# Computed binding of a helical minibinder to a *Nocardia* recombinase family protein

The target was a recombinase family protein from *Nocardia*; the sequence used may be one domain of it.

Target: MRRRPAAVGYLRRDVSGARQQWDEVLIRSLAQRFGYDLSKTVVFGAETEDTVGRLMNVARRLGTDAVIVPSAAHFDGDVPGELVQVCDVITVAPEYTYARRPSSPFADEVQGPRPA

Starting binder: MEEEIRSLERAIRAIEERMEEKGEEYISARDFYELMKPYLPGLSPELVETIKKIASGNGLIALRAFRYRLWERLEELRRRR

A model of the two together, with the target as the first chain:
Amino acid sequence: MRRRPAAVGYLRRDVSGARQQWDEVLIRSLAQRFGYDLSKTVVFGAETEDTVGRLMNVARRLGTDAVIVPSAAHFDGDVPGELVQVCDVITVAPEYTYARRPSSPFADEVQGPRPA
Amino acid sequence: MEEEIRSLERAIRAIEERMEEKGEEYISARDFYELMKPYLPGLSPELVETIKKIASGNGLIALRAFRYRLWERLEELRRRR
Repeated sequence: MRRRPAAVGYLRRDVSGARQQWDEVLIRSLAQRFGYDLSKTVVFGAETEDTVGRLMNVARRLGTDAVIVPSAAHFDGDVPGELVQVCDVITVAPEYTYARRPSSPFADEVQGPRPA
Repeated sequence: MEEEIRSLERAIRAIEERMEEKGEEYISARDFYELMKPYLPGLSPELVETIKKIASGNGLIALRAFRYRLWERLEELRRRR
């Protein structure tokens, strides 16, 4: 393995409300526990249009392996399938992973060596 | 310290074997606990708590990411030798 898996945090400030700083801490804590390099947390407001599309563009640009969110409420209760096609989506509460690729073929020695 | 290093090396190898032999990128929380359970006695209390917290969830864990988490601890210990 050559590169640490990358994560981007996501939240809506209008959904987090007074808990926003706590939600940001929870995102960082999950990333650390699960082994992700958390590059940043994207915060949108209620007025932001096309939040899912913007988040997908950020994830693609940064080469993101997982988006970490406090809960599905930040997607109005439904984690978008189109986002999951780009990267994993992990909720903090409840802790749950919406996996992009439930399986992959093993034929490549790229995985064989440890992190070097 | 040597026991912890050995346990980490074995846990990492177990993850790598699961990924290679079964072609799995993800593991259920239940299967994750069973995979890590043999190595818990030799791991630090902090890492044991982390593993148990992950295992108490209901979702999938990305094996590549958690392998890196274990590798970080292993490299930290190797630097202290």

Every structure here was computed, and so was every verdict on binding, which rested on how a structure prediction model scored the interface and not on any laboratory measurement.

## Helix 3 and the loop after it

The first design combined two changes, T50D in helix 3 of the binder and A62N in the loop before helix 4. It was far superior to the starting design by the score, and both changes were carried forward. Thr50 had rested against the target's Arg33, and Asp50 stayed there. Ala62 had only grazed the target's Tyr36; Asn62 lay equally lightly against Tyr36 and Asp88. Elsewhere, the binder's Glu25 formed a salt bridge with the target's Arg2. A plausible reason for the gain is that Asp50 placed a negative charge beside the positive Arg33, but the two changes were not tested apart.

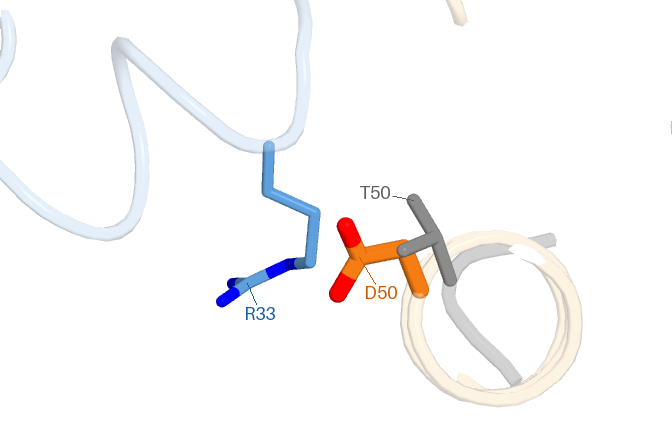
Close-up of T50D, with the old threonine in gray, the new aspartate in orange and the target's Arg33 in blue. These views use one predicted model apiece and draw its polar contacts as dashes; a bond that most other predictions lack is treated as absent in the text.

## The start of helix 4

The next design made a single change, A65P, near the start of the binder's helix 4. By the model it was more likely to bind than the running best, and Pro65 was carried forward. Ala65 had sat against the target's Pro5, Gly35 and Tyr36, and Pro65 touched the same three residues. The binder's Tyr26 gained contacts with the target's Ala99, Arg101 and Pro102, while Glu25 lost its salt bridge with Arg2. Proline has somewhat more nonpolar surface than alanine, which may have suited this patch, though the unchanged list of partners does not prove it.

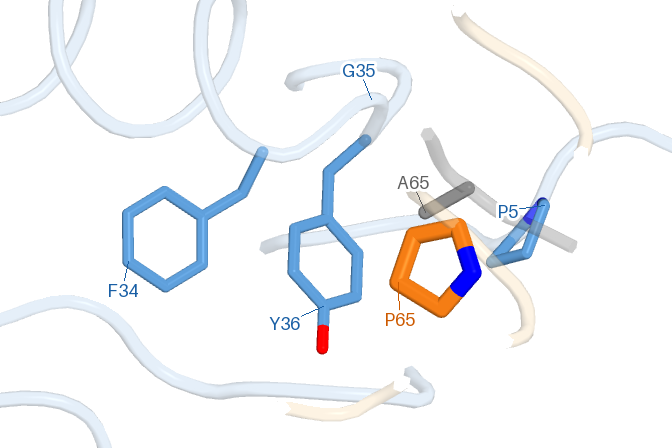
Close-up of A65P, with the target's Pro5, Phe34, Gly35 and Tyr36.

Two neighbouring positions were then altered together, R64M and P65V. This design is expected to reduce affinity greatly, and the running best kept Arg64 and Pro65. Arg64 had formed a salt bridge with the target's Asp65; Met64 lay against the target's Arg2 instead. Val65 still met Pro5, Gly35 and Tyr36, but the backbone hydrogen bonding between the binder's Phe66 and the target's Phe34 disappeared. Methionine carries no charge to answer Asp65, which probably contributed, although the share owed to valine is unknown.

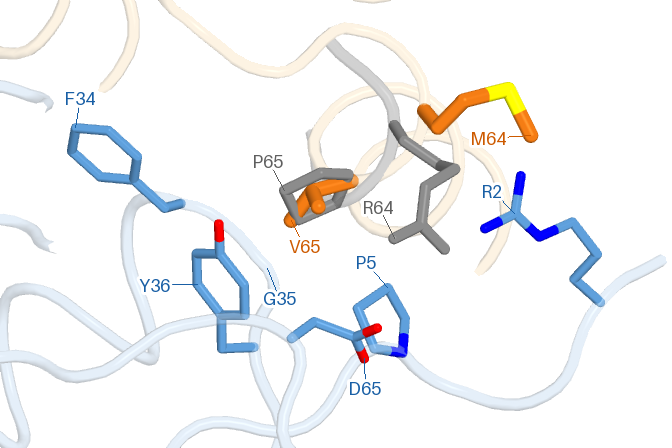
Close-up of R64M and P65V, with the target's Arg2, Pro5, Phe34, Gly35, Tyr36 and Asp65.

R64Y tested position 64 alone. It was inferior to the running best by the score, so Arg64 stayed. The salt bridge with the target's Asp65 was lost again. In exchange, Tyr64 lay against the target's Arg2 and Pro5, and its side chain hydrogen-bonded to the backbone of Arg3. The binder's Arg69 also lost its hydrogen bond to the backbone of the target's Arg33. The likely reason is charge: tyrosine is large and can hydrogen-bond, but it cannot replace the positive partner of Asp65.

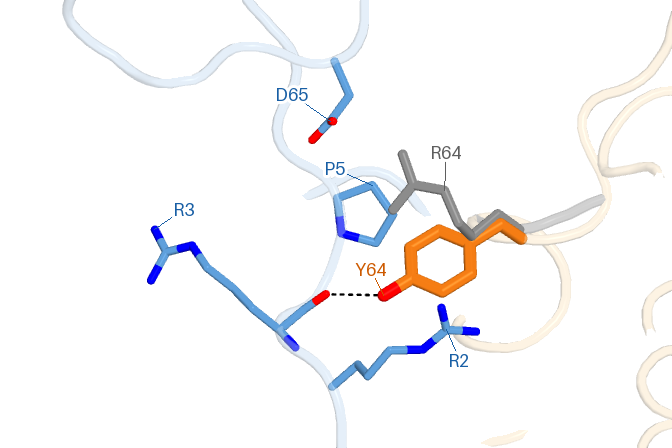
Close-up of R64Y, with the target's Arg2, Arg3, Pro5 and Asp65.

Another design paired P65A with E76R, farther along helix 4. By the model it was far less likely to bind than the running best, and neither change was kept. Ala65 touched the same Pro5, Gly35 and Tyr36 as Pro65 had, and residue 76 made no steady contact with the target as either glutamate or arginine. The binder's Tyr26 withdrew from the target's Arg101 and Pro102, and Asn62 lost a hydrogen bond to Asp88. Restoring alanine undid a change that had helped, so some loss was consistent with the earlier result. How much E76R added cannot be told.

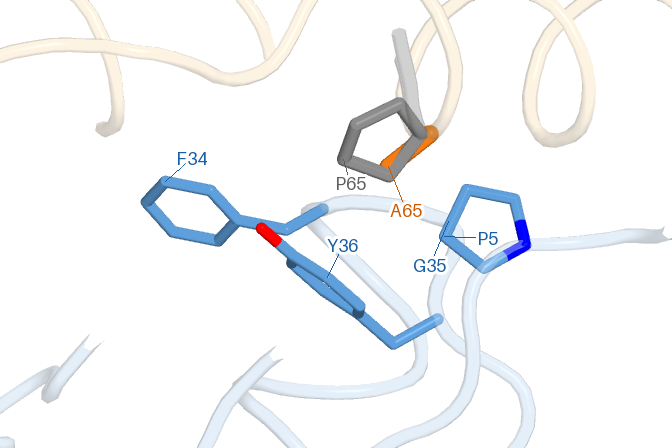
Close-up of P65A, with the target's Pro5, Phe34, Gly35 and Tyr36.

## Helix 3 beside Phe34

Ile54 lies in the binder's helix 3, and the next change there was I54L. The design is expected to reduce affinity relative to the running best, which kept isoleucine. Both side chains rested against the target's Arg33 and Phe34. What disappeared was the backbone hydrogen bonding between the binder's Asn58 and the target's Glu95. Leucine matches isoleucine in size and polarity, so only its different branching could matter at the site itself, and the contacts do not show how.

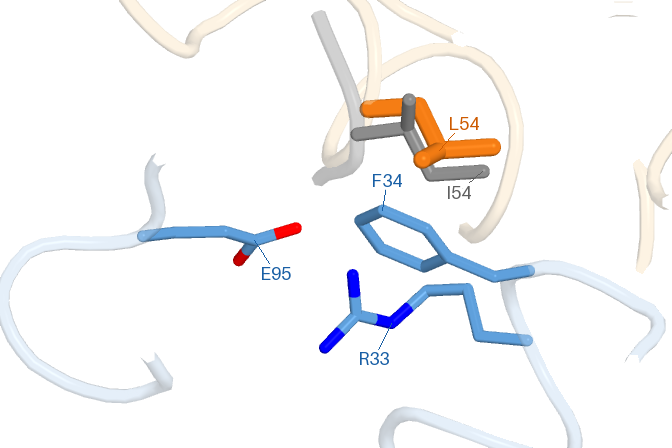
Close-up of I54L, with the target's Arg33, Phe34 and Glu95.

I54V followed at the same position. It too was inferior to the running best by the score, and Ile54 remained. Val54 again touched the target's Arg33 and Phe34, while the binder's Arg69 lost its hydrogen bond to the backbone of Arg33. Valine is smaller than isoleucine, so it may have covered the nonpolar Phe34 less fully.

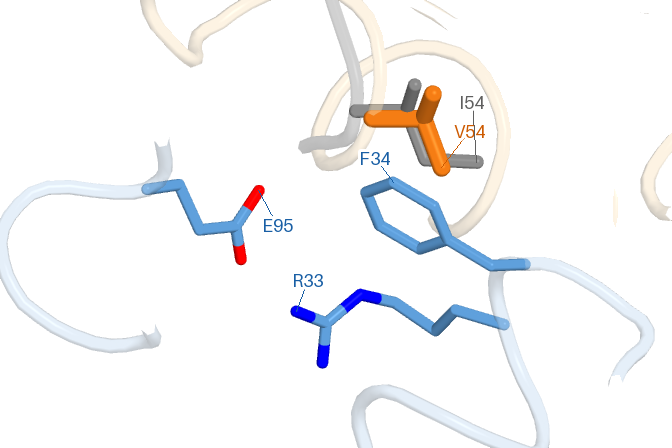
Close-up of I54V, with the target's Arg33, Phe34 and Glu95.

## Helix 4 beside Arg33 and Phe34

F66L and R69Y were introduced together in the binder's helix 4. By the model this design was far less likely to bind than the running best, and both original residues stayed. Before the changes, the backbone of Phe66 had paired with that of the target's Phe34, and the side chain of Arg69 had hydrogen-bonded to the backbone of the target's Arg33. Afterwards the model did not settle on a reliable placement of the binder, so there were no new contacts to compare. The contacts therefore cannot explain the loss or divide it between the two changes.

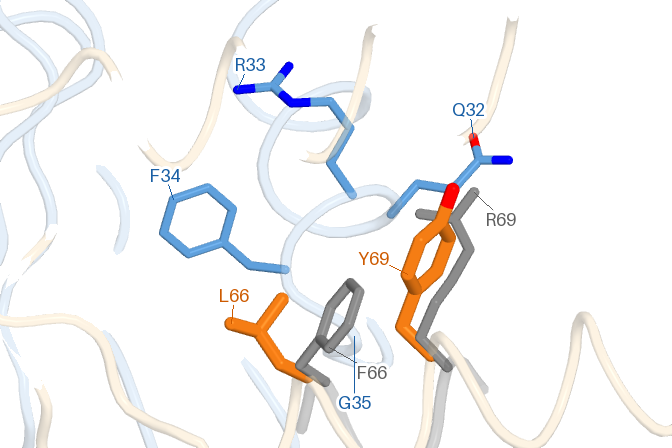
Close-up of F66L and R69Y, with the target's Gln32, Arg33, Phe34 and Gly35.

## Around Glu95 and Phe34

The next design joined D31E in the binder's helix 2 to N58G in the loop after helix 3. It is expected to enhance affinity over the running best, and both changes were carried forward. Residue 31 had no steady contact with the target before or after, and it kept its negative charge. Asn58 had paired through its backbone with the target's Glu95 and had rested against Tyr96. Gly58 gave up the contact with Tyr96 but paired through its backbone with both Glu95 and Thr97. Glycine's lack of a side chain may have let the loop approach more closely, although D31E was not separated from it.

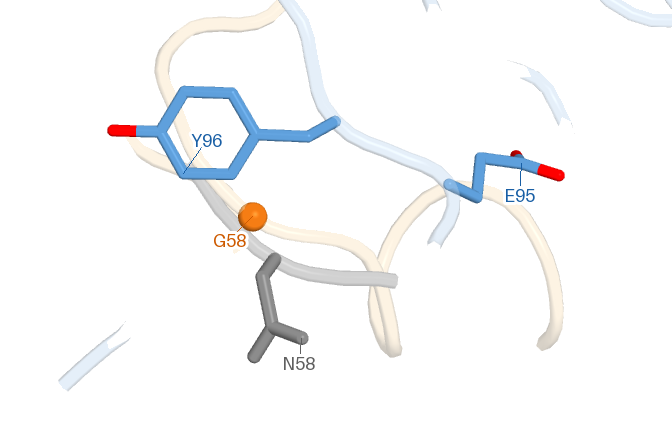
Close-up of N58G, with the target's Glu95 and Tyr96.

K53Q altered helix 3 where it passes between the target's Arg33 and Glu95. By the score the design was level with the running best, and Lys53 was retained. Lys53 had formed a salt bridge with Glu95 while lying close to the like-charged Arg33. Gln53 still touched Arg33 and hydrogen-bonded to Glu95. Losing the attraction to Glu95 and the repulsion from Arg33 at once may have roughly cancelled out.

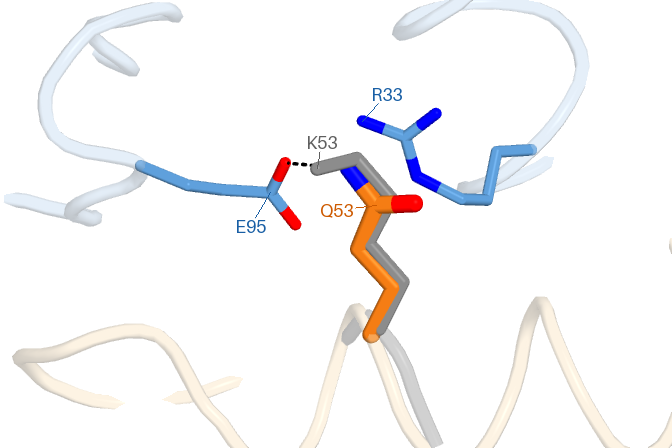
Close-up of K53Q, with the target's Arg33 and Glu95.

F66I returned to helix 4, this time with Arg69 intact. The model judged it about as likely to bind as the running best, which kept phenylalanine. Ile66 preserved the backbone pairing with the target's Phe34, while the backbone of the binder's Leu60 lost one of its hydrogen bonds to Thr97. Because the recorded contact at position 66 ran through the backbone, exchanging one nonpolar side chain for another probably mattered little.

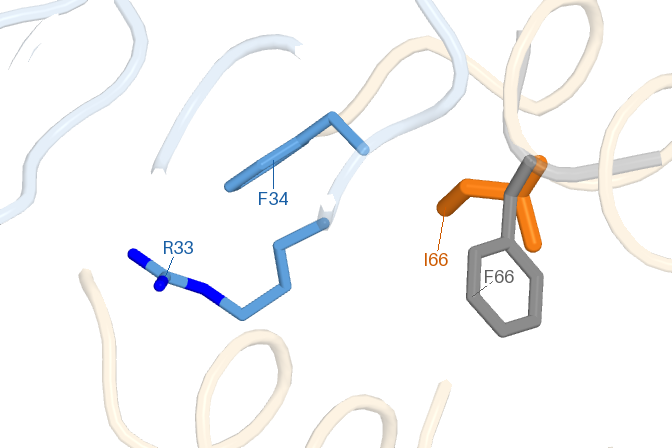
Close-up of F66I, with the target's Arg33 and Phe34.

## Helix 1 and the outer face of helix 4

E16D changed a residue in the binder's helix 1. Its expected affinity was essentially that of the running best, and Glu16 stayed. Neither side chain had a steady contact with the target, and both are negatively charged, so little effect would be anticipated. The binder's Arg69 did come to rest against the target's Arg33, without a visible benefit.

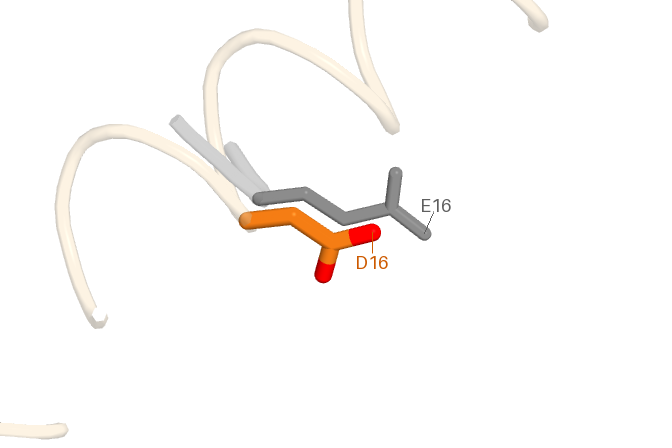
Close-up of E16D, where no target residue was close enough to be drawn.

E16D then appeared together with R67A in helix 4. By the score this design matched the running best, and neither change was adopted. Arg67 had made no steady contact with the target, and Ala67 came only lightly near Met1. The salt bridge between the binder's Arg64 and the target's Asp65 was absent from this model, yet the score did not fall. That bridge alone therefore cannot account for every outcome around position 64.

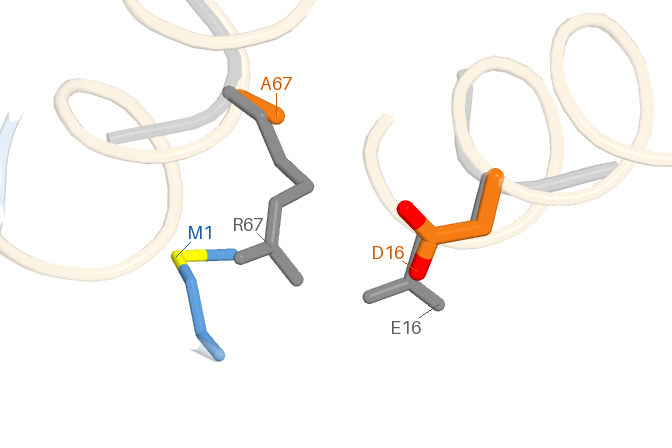
Close-up of R67A and E16D, with the target's Met1.

## Across the loop and helices 3 and 4

L60Q placed a polar side chain in the loop facing the target's Thr97 and Ala99. The design was about as likely to bind as the running best, by the model, and Leu60 was kept. Gln60 retained the backbone pairing with Thr97 but lost a further hydrogen bond from its backbone to that residue, along with Leu60's contact with Ala99. The surviving backbone pairing may have been the more important part of this site.

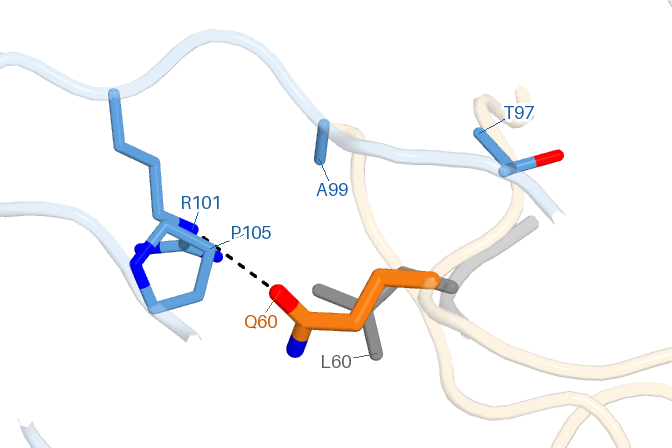
Close-up of L60Q, with the target's Thr97, Ala99, Arg101 and Pro105.

E75Q removed a negative charge near the end of the binder's helix 4. No real difference in affinity is expected from it, and the running best was unchanged. Neither Glu75 nor Gln75 had a steady contact with the target, which fits the flat result.

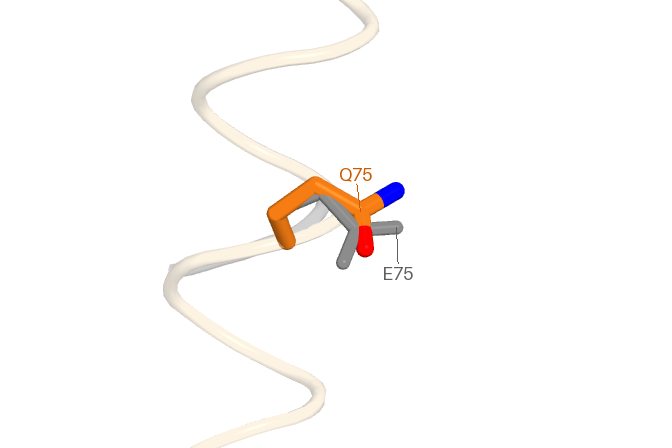
Close-up of E75Q, with the old binder laid onto the new pose and no target residue close enough to be drawn.

K53Q was next combined with G58M. This design was inferior to the running best by the score, so Lys53 and Gly58 stayed. Gln53 touched the target's Arg33 but, unlike in the single change, made no hydrogen bond to Glu95. Met58 kept the backbone pairing with Glu95 and Thr97 and lay against Tyr96. Since K53Q alone had been neutral, suspicion falls on the bulk of methionine, though an effect of the combination cannot be excluded.

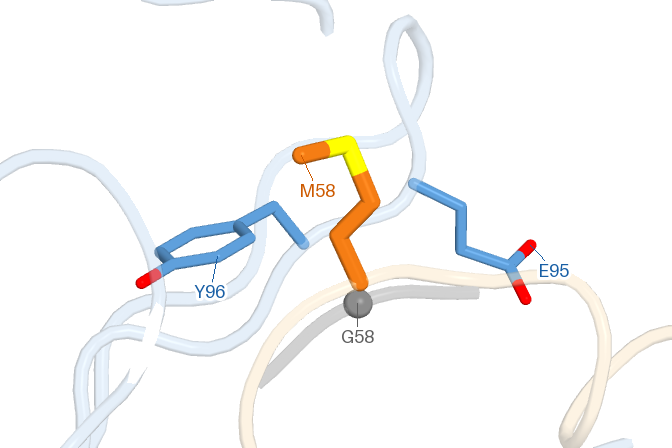
Close-up of G58M, with the target's Glu95 and Tyr96.

E72D shortened an acidic side chain in helix 4. By the model the design was neither more nor less likely to bind than the running best, and Glu72 was kept. Asp72 maintained the salt bridge with the target's Arg4, even though the binder's Arg69 lost its hydrogen bond to the backbone of Arg33. The retained negative charge probably explains why the change was tolerated.

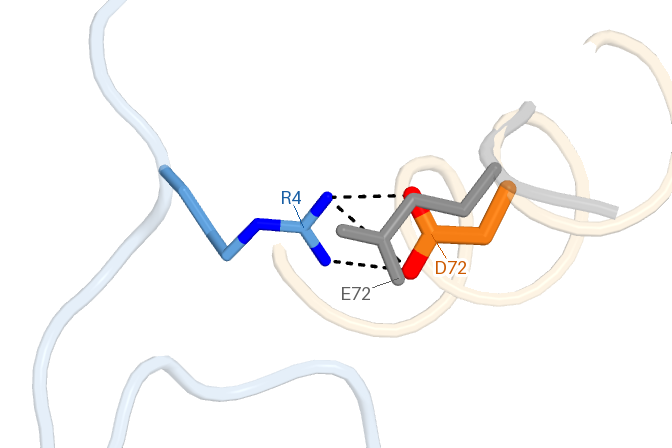
Close-up of E72D, with the target's Arg4.

K53Q and F66I were also tried together. The pair is expected to leave affinity about where the running best had it, and neither change was carried forward. Gln53 touched the target's Arg33 and hydrogen-bonded to Glu95, while Ile66 kept its backbone pairing with Phe34. The backbone of Leu60 again lost one hydrogen bond to Thr97. Each change had been neutral alone, and nothing suggested that they reinforced each other.

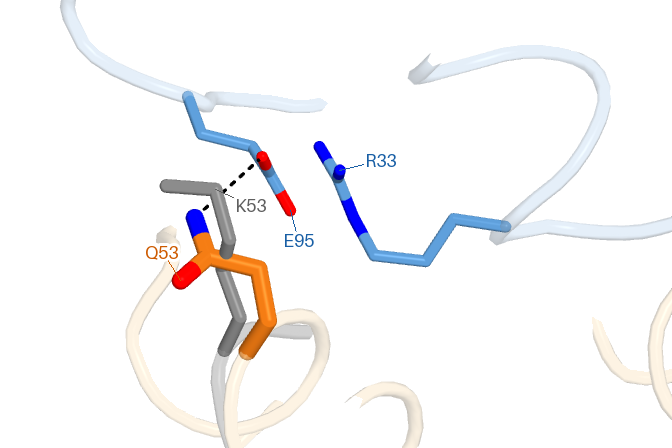
Close-up of K53Q, with the target's Arg33 and Glu95.

## The resulting complex

The best design overall was the one that introduced D31E and N58G on top of T50D, A62N and A65P. It was far superior to the starting design by the score, and its interface was modelled with confidence.

Best binder: MEEEIRSLERAIRAIEERMEEKGEEYISAREFYELMKPYLPGLSPELVEDIKKIASGGGLINLRPFRYRLWERLEELRRRR

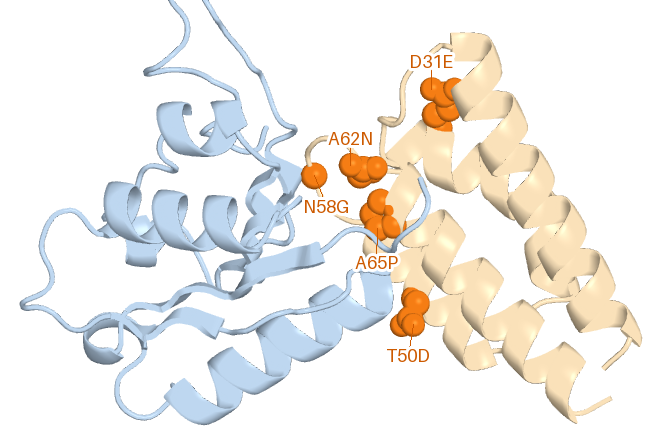
The whole final complex, with the target in pale blue, the binder in pale orange and the side chains that differ from the start as orange spheres.

## What this target wants from a binder

The predictions favoured a binder that met the target's Arg33 and Phe34 with helix 3. Isoleucine was the best of the three nonpolar residues tried at position 54. Aspartate at position 50 suited the positive Arg33, though it was only tested along with A62N. Position 53 accepted either lysine or glutamine.

In the loop, the predictions favoured backbone pairing with Glu95 and Thr97. Glycine at position 58 came with a gain and methionine with a loss, each alongside another change, so a small residue is the cautious choice. Position 60 tolerated leucine or glutamine while its backbone pairing held.

At the start of helix 4, proline at position 65 was favoured against Pro5, Gly35 and Tyr36. Alanine was inferior, and valine failed only in company with R64M. Arginine at position 64 was preferred to tyrosine opposite Asp65, although one design lost that salt bridge without penalty. Position 66 accepted phenylalanine or isoleucine, and an acidic residue at position 72 served Arg4.

The predictions advise against giving up the positive charge at position 64, trimming or reshaping Ile54, and adding bulk at position 58. They also urge caution with R69Y and E76R, which appeared only in designs that fared far worse, each beside a second change. Swaps at positions 16 and 75, away from the contact surface, offered no predicted gain.